The target is a glutaredoxin domain-containing protein from Clostridium botulinum.

Target sequence: MIKVIGKENCPKCYITKKRLTDNEINFQYIDFEKDLNEKEQNEYISIARKQGQMALPLLFKNNTLVKTEDIL

Starting nanobody, numbered sequentially along the chain: QVQLVESGGGSVQAGGSLRLSCAASGNTYSLETMGWFRQGPGKEREGVASIIRIGGRTYYTDSVKGRFTISQDNAKNTIYLQMNSLKPEDTAMYFCAGSRRVRFGLLREEDVNYWGRGTQVTVSS

Predicted structure:
């Protein structure tokens, strides 16, 4: 299942969910600020920085960071 | 945290109608799917209907197709279950359910993150 880490007031996050839905891709949405504690937030930041990804949304396939285009 | 509050349950004669409501509050931005489950006397809880909030795609268990309609009001963070042509077999505690997941198909109990406390529906012969 695809995991999407996003936030409120994030046009890119909404567009990503819409694209996944339009392509009938199963996903879980997690709000970075409201659904994660500080430890979990730091883990996602660490993973993103190691991969050069600096902006939400973050997408994971089988715990591997991926780009939206790679799963459409 | 998300809180789900159901209303609209009650007793009706067979052939009657009821409309259930479920209002969501709290961190509702992560609710991607909402739906209804029910648990009848001596039975396991089963999915009834669900709706994917983006796009409004709906799913139903076979026994309610054509009789029940799930809908949503995005402005109120509320879903509804219009229940028509009720049968004694529809007697159950009805639970609102919310999920952070989109899975195409009827919402599964394993994907539910938030439950309401339930509202009783009783259909007499």
């Amino acid at each position: 299942m695809i995991k999407v880490i996003g936030k409120e007031n994030c046009p890119k996050c909404y567009i990503t969910k819409k694209r996944l839905t339009d392509n009938e891709i199963n996903f879980q949405y997690i709000d970075f600020e409201k659904d994660l504690n500080e430890k979990e937030q730091n883990e996602y930041i660490s993973i993103a920085r190691k991969q050069g990804q600096m902006a939400l949304p973050l997408l994971f396939k089988n715990n591997t960071l991926v780009k939206t285009e790679d799963i459409l | 945290q998300v809180q789900l509050v159901e209303s609209g349950g009650g007793s009706v004669q067979a052939g009657g109608s009821l409309r259930l409501s479920c209002a969501a509050s709290g961190n509702t931005y992560s609710l991607e799917t909402m739906g209804w489950f029910r648990q009848g006397p001596g039975k396991e809880r089963e999915g009834v209907a669900s709706i994917i909030r983006i796009g409004g795609r709906t799913y139903y268990t076979d026994s309610v197709k054509g009789r029940f309609t799930i809908s949503q009001d995005n402005a109120k963070n509320t879903i509804y279950l219009q229940m028509n042509s009720l049968k004694p077999e529809d007697t159950a505690m009805y639970f609102c359910a919310g999920s952070r997941r989109v899975r195409f198909g009827l919402l599964r109990e394993e994907d539910v993150n938030y439950w309401g406390r339930g509202t009783q529906v009783t259909v007499s012969s």

All structures and binding effects described here are computed, and none has been measured.

## Candidate 1: N27W/R100Y

With N27W in CDR1 and R100Y in CDR3, predicted binding is reduced, and the complex cannot be modelled with confidence. In the starting design, binder N27 only grazes target K34, while binder R100 forms a main-chain hydrogen bond with target Y29. Two large aromatic rings may be hard to accommodate, but without a reliable structure neither can be singled out. The starting design remains the baseline.

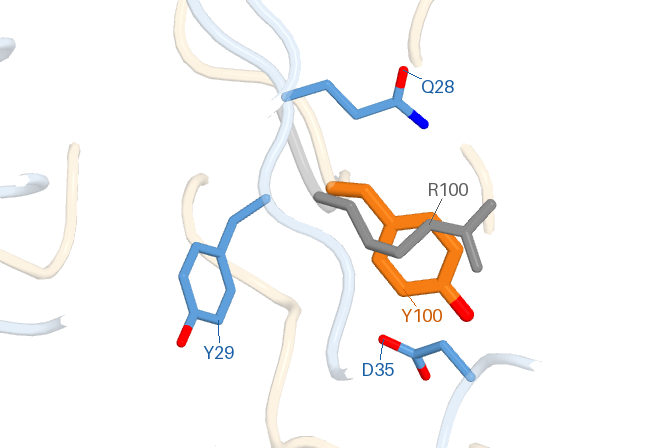
R100Y near target Q28, Y29 and D35, with the old side chain in gray, the new one in orange and target residues in blue. Here and below, any dashes link polar atoms that lie close in one sampled model; the discussion ignores those that don't recur across predictions.

## Candidate 2: E32L

E32L, in CDR1, leaves predicted binding essentially unchanged. Binder E32 forms a salt bridge with target K17 and lies against the rings of target F27 and Y29. Leucine keeps the aromatic contacts and gives up the salt bridge, while the backbone of binder Y29 picks up a hydrogen bond to target K17. The charge pair therefore appears dispensable, or at least easy to compensate for. The substitution is not kept.

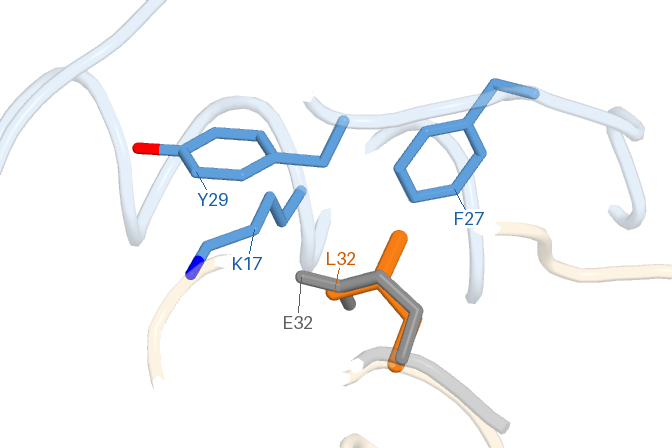
E32L with target K17, F27 and Y29.

## Candidate 3: E32Q

The modelled interaction gets stronger with E32Q. Glutamine loses the salt bridge to target K17 and the contact with target F27, but stays against target Y29. Elsewhere, binder N27 gains a hydrogen bond to target D35 and binder I54 reaches target Y14, while binder R103 leaves target N26.

Placing a carboxylate beside aromatic rings may cost as much in lost hydration as the salt bridge returns. Removing the charge is not the whole explanation, since leucine brings no gain, so glutamine's length and polar amide may also matter. E32Q enters the baseline.

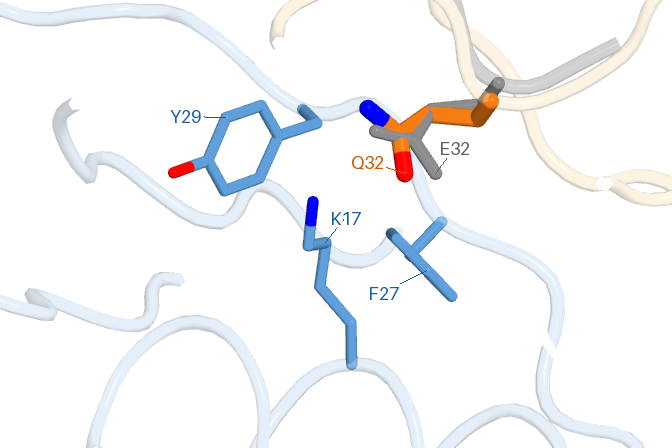
E32Q beside target K17, F27 and Y29.

## Candidate 4: N27G/Y29R

Combining N27G and Y29R in CDR1 weakens the modelled interaction. Binder N27 touches target K34 and hydrogen bonds to target D35, whereas glycine loses that bond and hardly reaches the lysine. Arginine at binder position 29 touches target E8, as the tyrosine does, but forms no salt bridge despite the opposite charges. The lost bond, a more flexible loop or the missing ring could each contribute. Both substitutions are dropped.

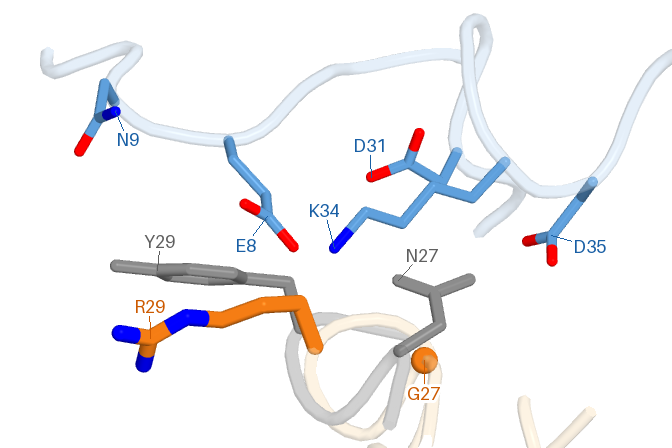
Y29R and N27G near target E8, N9, D31, K34 and D35.

## Candidate 5: R100H/V102A

Predicted binding is improved by R100H/V102A in CDR3. Both positions keep their main-chain hydrogen bonds to a target strand, binder 100 with target Y29 and binder 102 with target F27, and alanine still touches the F27 ring. Binder Q32 now contacts target F27, and binder R103 returns to target N26.

Backbone pairing does not need long side chains, and smaller ones may let the loop settle more comfortably along the strand. The individual contributions cannot be separated, and both substitutions join the baseline.

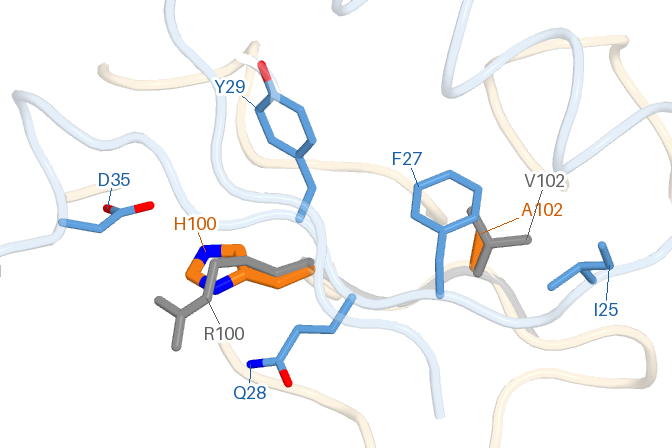
R100H and V102A alongside target I25, F27, Q28, Y29 and D35.

## Candidate 6: R101K/A102H

R101K/A102H, also in CDR3, makes the modelled interaction much weaker. Lysine touches target M1 and Q28 just as arginine does. Histidine preserves the backbone bond and contact with target F27, but extends to target T21 on the neighbouring helix. Binder F104 loses its own contact with T21, and the salt bridge between binder R57 and target E24 disappears.

One reading is that the imidazole crowds the space between strand and helix, although an effect of the lysine cannot be excluded. The baseline stays as it is.

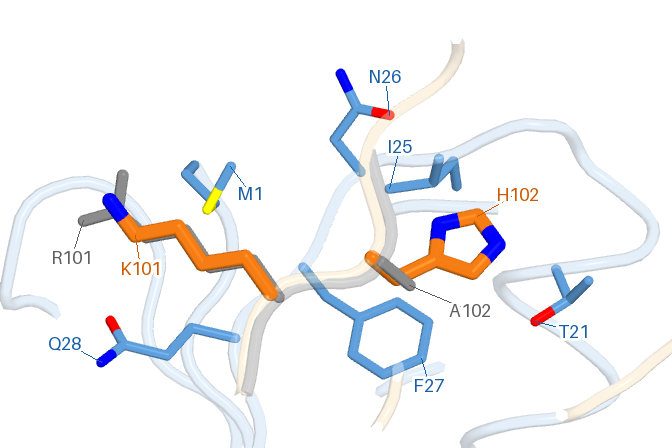
A102H and R101K with target M1, T21, I25, N26, F27 and Q28.

## Candidate 7: S30R

S30R in CDR1 improves predicted binding. Serine offers target D35 a hydrogen bond, while arginine forms a salt bridge with it and also lies against target D31. Binder Y29 now touches and hydrogen bonds to target D31, and binder R101 gains a hydrogen bond to target Q28. Binder N27 gives up its bond to target D35.

A long, positively charged side chain plausibly suits this pair of aspartates, and because the substitution is made alone, the gain can be assigned to it. S30R is carried forward.

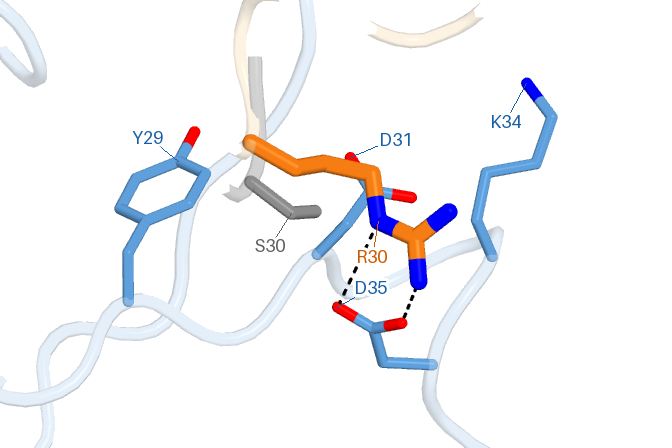
S30R with target Y29, D31, K34 and D35.

## Candidate 8: I54F/A102T

Pairing I54F in CDR2 with A102T in CDR3 sharply reduces predicted binding and yields no trustworthy arrangement of the two proteins. In the baseline, binder I54 rests on the target helix at Y14, K17 and K18, and binder A102 sits against target F27. Phenylalanine could be too bulky for the helix surface. Threonine is about the size of the tolerated starting valine, so any harm from it may owe more to its hydroxyl than to bulk. Neither idea is tested separately, and the pair is discarded.

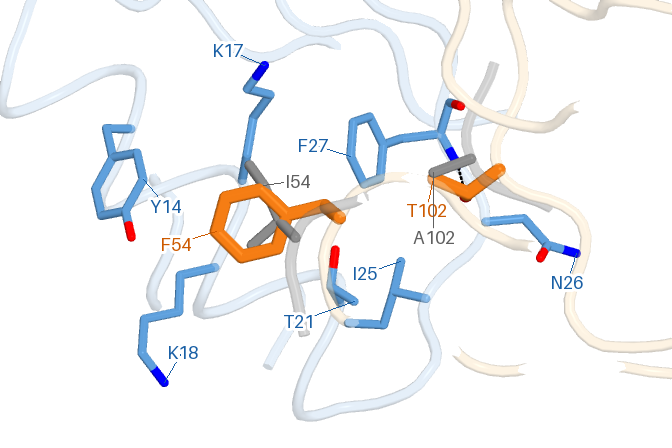
I54F and A102T near target Y14, K17, K18, T21, I25, N26 and F27.

## Candidate 9: I54L/G55K

The CDR2 pair I54L/G55K strengthens the modelled interaction. Leucine retains target Y14 and K17, adds T21, and meets K18 through a backbone hydrogen bond in place of the earlier packing. Binder G55 has no consistent contact, whereas lysine lies against target T21. The backbone of binder Y29 also bonds to target K17 and binder R103 reaches target M1, while binder R57 slips away from target E24.

Leucine's different branching may fit the helix better, and lysine adds surface and positive charge near target D22 and E24. The two share the credit and both enter the baseline.

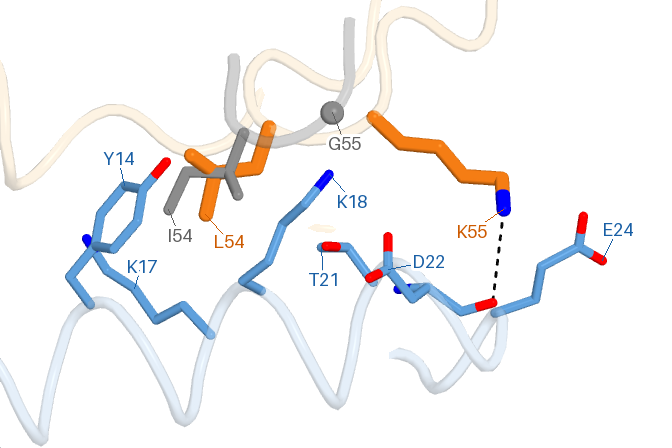
I54L and G55K with target Y14, K17, K18, T21, D22 and E24.

## Candidate 10: Y29G

Predicted binding falls steeply with Y29G in CDR1. By now the binder's tyrosine touches target K7, E8, Y29 and D31 and hydrogen bonds to D31. Glycine keeps only the backbone bond to target K17. Binder N27 finds a hydrogen bond to target E8, but both it and binder R30 lose contact with target K34.

This single substitution shows how much the model depends on the tyrosine, which probably both fills this patch and steadies the loop. The baseline retains it.

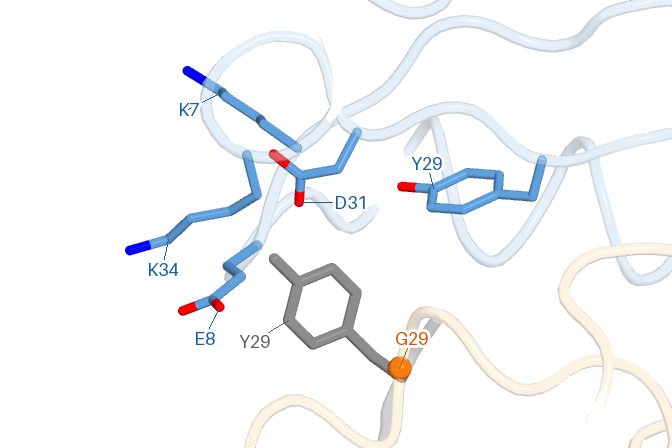
Y29G near target K7, E8, Y29, D31 and K34.

## Candidate 11: L31I/R57Q

With L31I in CDR1 and R57Q in CDR2, predicted binding is greatly reduced, and the placement of the nanobody becomes uncertain. In the baseline, binder L31 makes no lasting contact and binder R57 only brushes target E24, so the contacts do not explain a loss this large. The pair is not adopted.

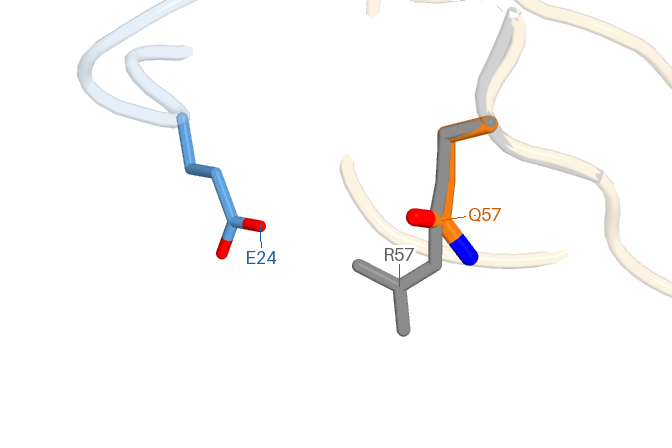
R57Q near target E24, with the variant laid onto the earlier design's pose.

## Candidate 12: Q32D/L54S

The modelled interaction gets far weaker with Q32D/L54S, and no reliable complex emerges. Binder Q32 in the baseline lies against target F27 and Y29, and binder L54 covers target Y14, K17 and T21. Aspartate brings a negative charge back beside the rings on a shorter side chain, while serine removes most of the nonpolar surface facing the helix. Either could account for the loss, and neither is kept.

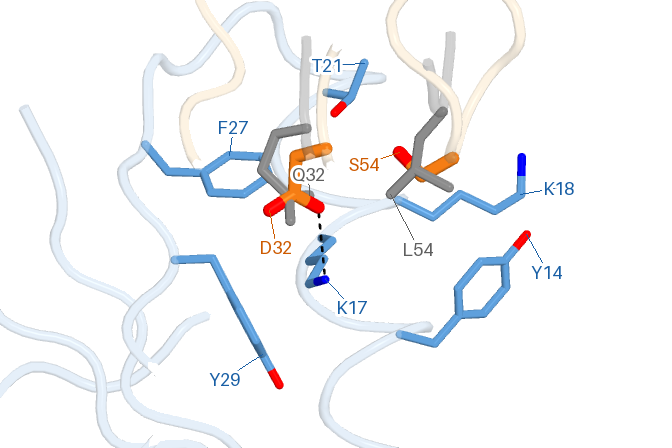
L54S and Q32D with target Y14, K17, K18, T21, F27 and Y29.

## Candidate 13: L31I

On its own, L31I leaves predicted binding about the same. Neither leucine nor isoleucine engages the target consistently, and the only contact lost is between binder R103 and target M1. L31I alone therefore does not account for candidate 11, which leaves R57Q, the combination, or uncertainty in the modelling. The baseline keeps L31.

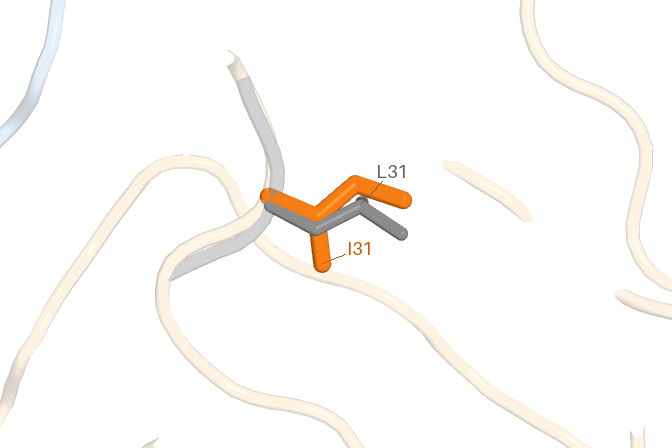
L31I, with no target residue close enough to be drawn.

## Candidate 14: R101L/F104W

R101L/F104W in CDR3 reduces predicted binding. Leucine still touches target M1 and Q28 but cannot make arginine's hydrogen bond to Q28. Tryptophan keeps target T21, E24 and the backbone bond to N26, and adds hydrogen bonds to N26 and the main chain of E24. However, it loses phenylalanine's contact with target I25, and binder R103 leaves target M1.

The larger indole may sit less snugly between helix and strand, though the leucine could also be responsible. Extra hydrogen bonds do not ensure a gain, and the pair is set aside.

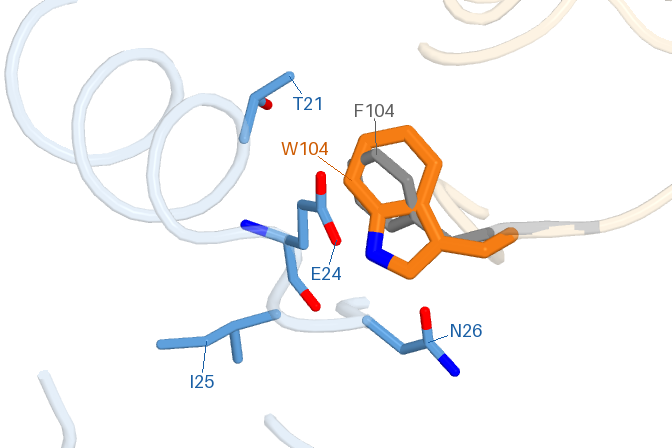
F104W with target T21, E24, I25 and N26.

## Candidate 15: N27Q/K55I

N27Q/K55I lowers predicted binding drastically, leaving no dependable model of the complex. In the baseline, binder N27 touches target K34 and binder K55 touches target T21. Glutamine lengthens the CDR1 side chain, while isoleucine removes a positive charge near target E24 and puts a β-branched residue where CDR2 originally had glycine. Loop strain or lost attraction are possible causes, but neither is established. The baseline is unchanged.

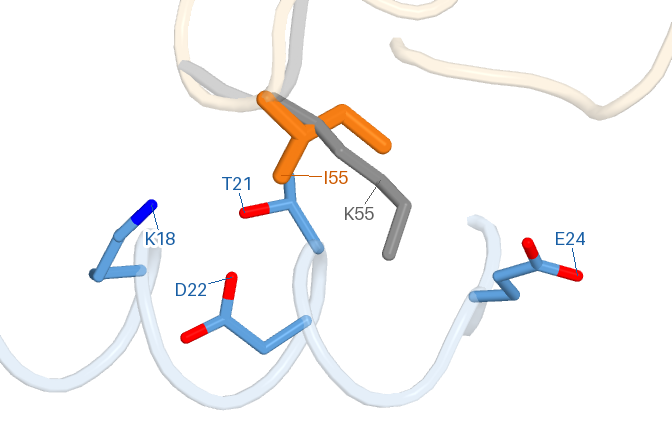
K55I near target K18, T21, D22 and E24, with the variant laid onto the earlier design's pose.

## Candidate 16: R57Q/R101I

Predicted binding is improved with R57Q/R101I. Glutamine at binder position 57 gives up arginine's marginal contact with target E24. Isoleucine at binder position 101 stays against target Q28 but loses the hydrogen bond to it, and neither it nor binder R103 now touches target M1.

These losses do not explain the gain. Isoleucine favors an extended backbone and may stabilize the pairing with the target strand, but no candidate isolates it. R57Q is evidently tolerated in this setting, despite candidate 11. Both substitutions are kept.

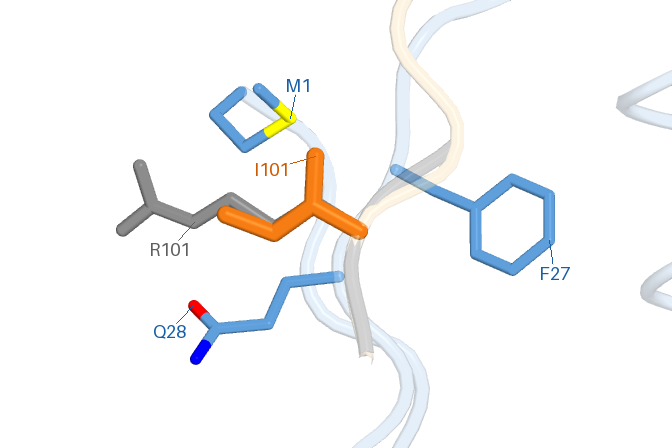
R101I with target M1, F27 and Q28.

## The resulting design

Candidate 16 is the best design overall, carrying S30R/E32Q/I54L/G55K/R57Q/R100H/R101I/V102A. Its predicted binding is much stronger than that of the starting nanobody, and its interface is modelled with confidence.

Final sequence: QVQLVESGGGSVQAGGSLRLSCAASGNTYRLQTMGWFRQGPGKEREGVASIIRLKGQTYYTDSVKGRFTISQDNAKNTIYLQMNSLKPEDTAMYFCAGSHIARFGLLREEDVNYWGRGTQVTVSS

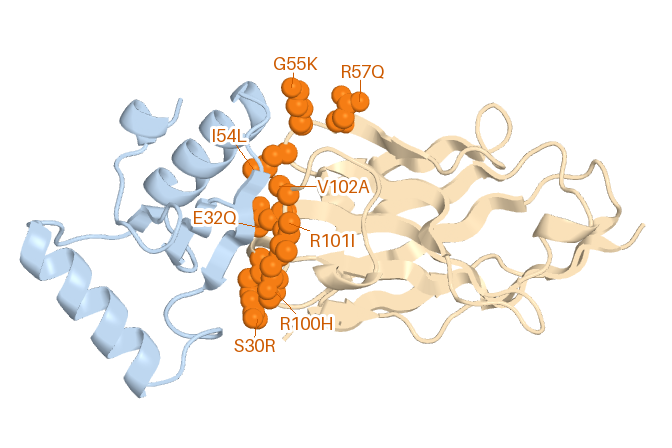
The whole final complex, with the target in pale blue, the binder in pale orange and side chains that differ from the start as orange spheres.

## What the predictions favor

The predictions favor a CDR3 that runs along target N26 to Y29, held by backbone hydrogen bonds from binder H100, A102 and F104. The preferred design has a small nonpolar residue at binder 102, isoleucine at 101 against target Q28, and phenylalanine at 104 against target T21, E24 and I25.

The clearest side-chain evidence comes from single substitutions in CDR1. Binder 29 favors tyrosine over glycine among target K7, E8, Y29 and D31. Binder 30 favors arginine, pairing with target D35. Binder 32 does best with neutral, polar glutamine against target F27 and Y29, even at the cost of a salt bridge. In CDR2, the favored pair is an aliphatic residue at binder 54, resting on target Y14 and K17, and lysine at 55, which in the final model touches target T21 and forms a salt bridge with E24. Binder 31 and 57 make no steady contact there.

The change most clearly to avoid is stripping the side chain from binder Y29. Other warnings come from paired substitutions and are less certain: replacing binder N27, or placing aspartate at 32, phenylalanine or serine at 54, isoleucine at 55, tyrosine at 100, histidine or threonine at 102, or tryptophan at 104.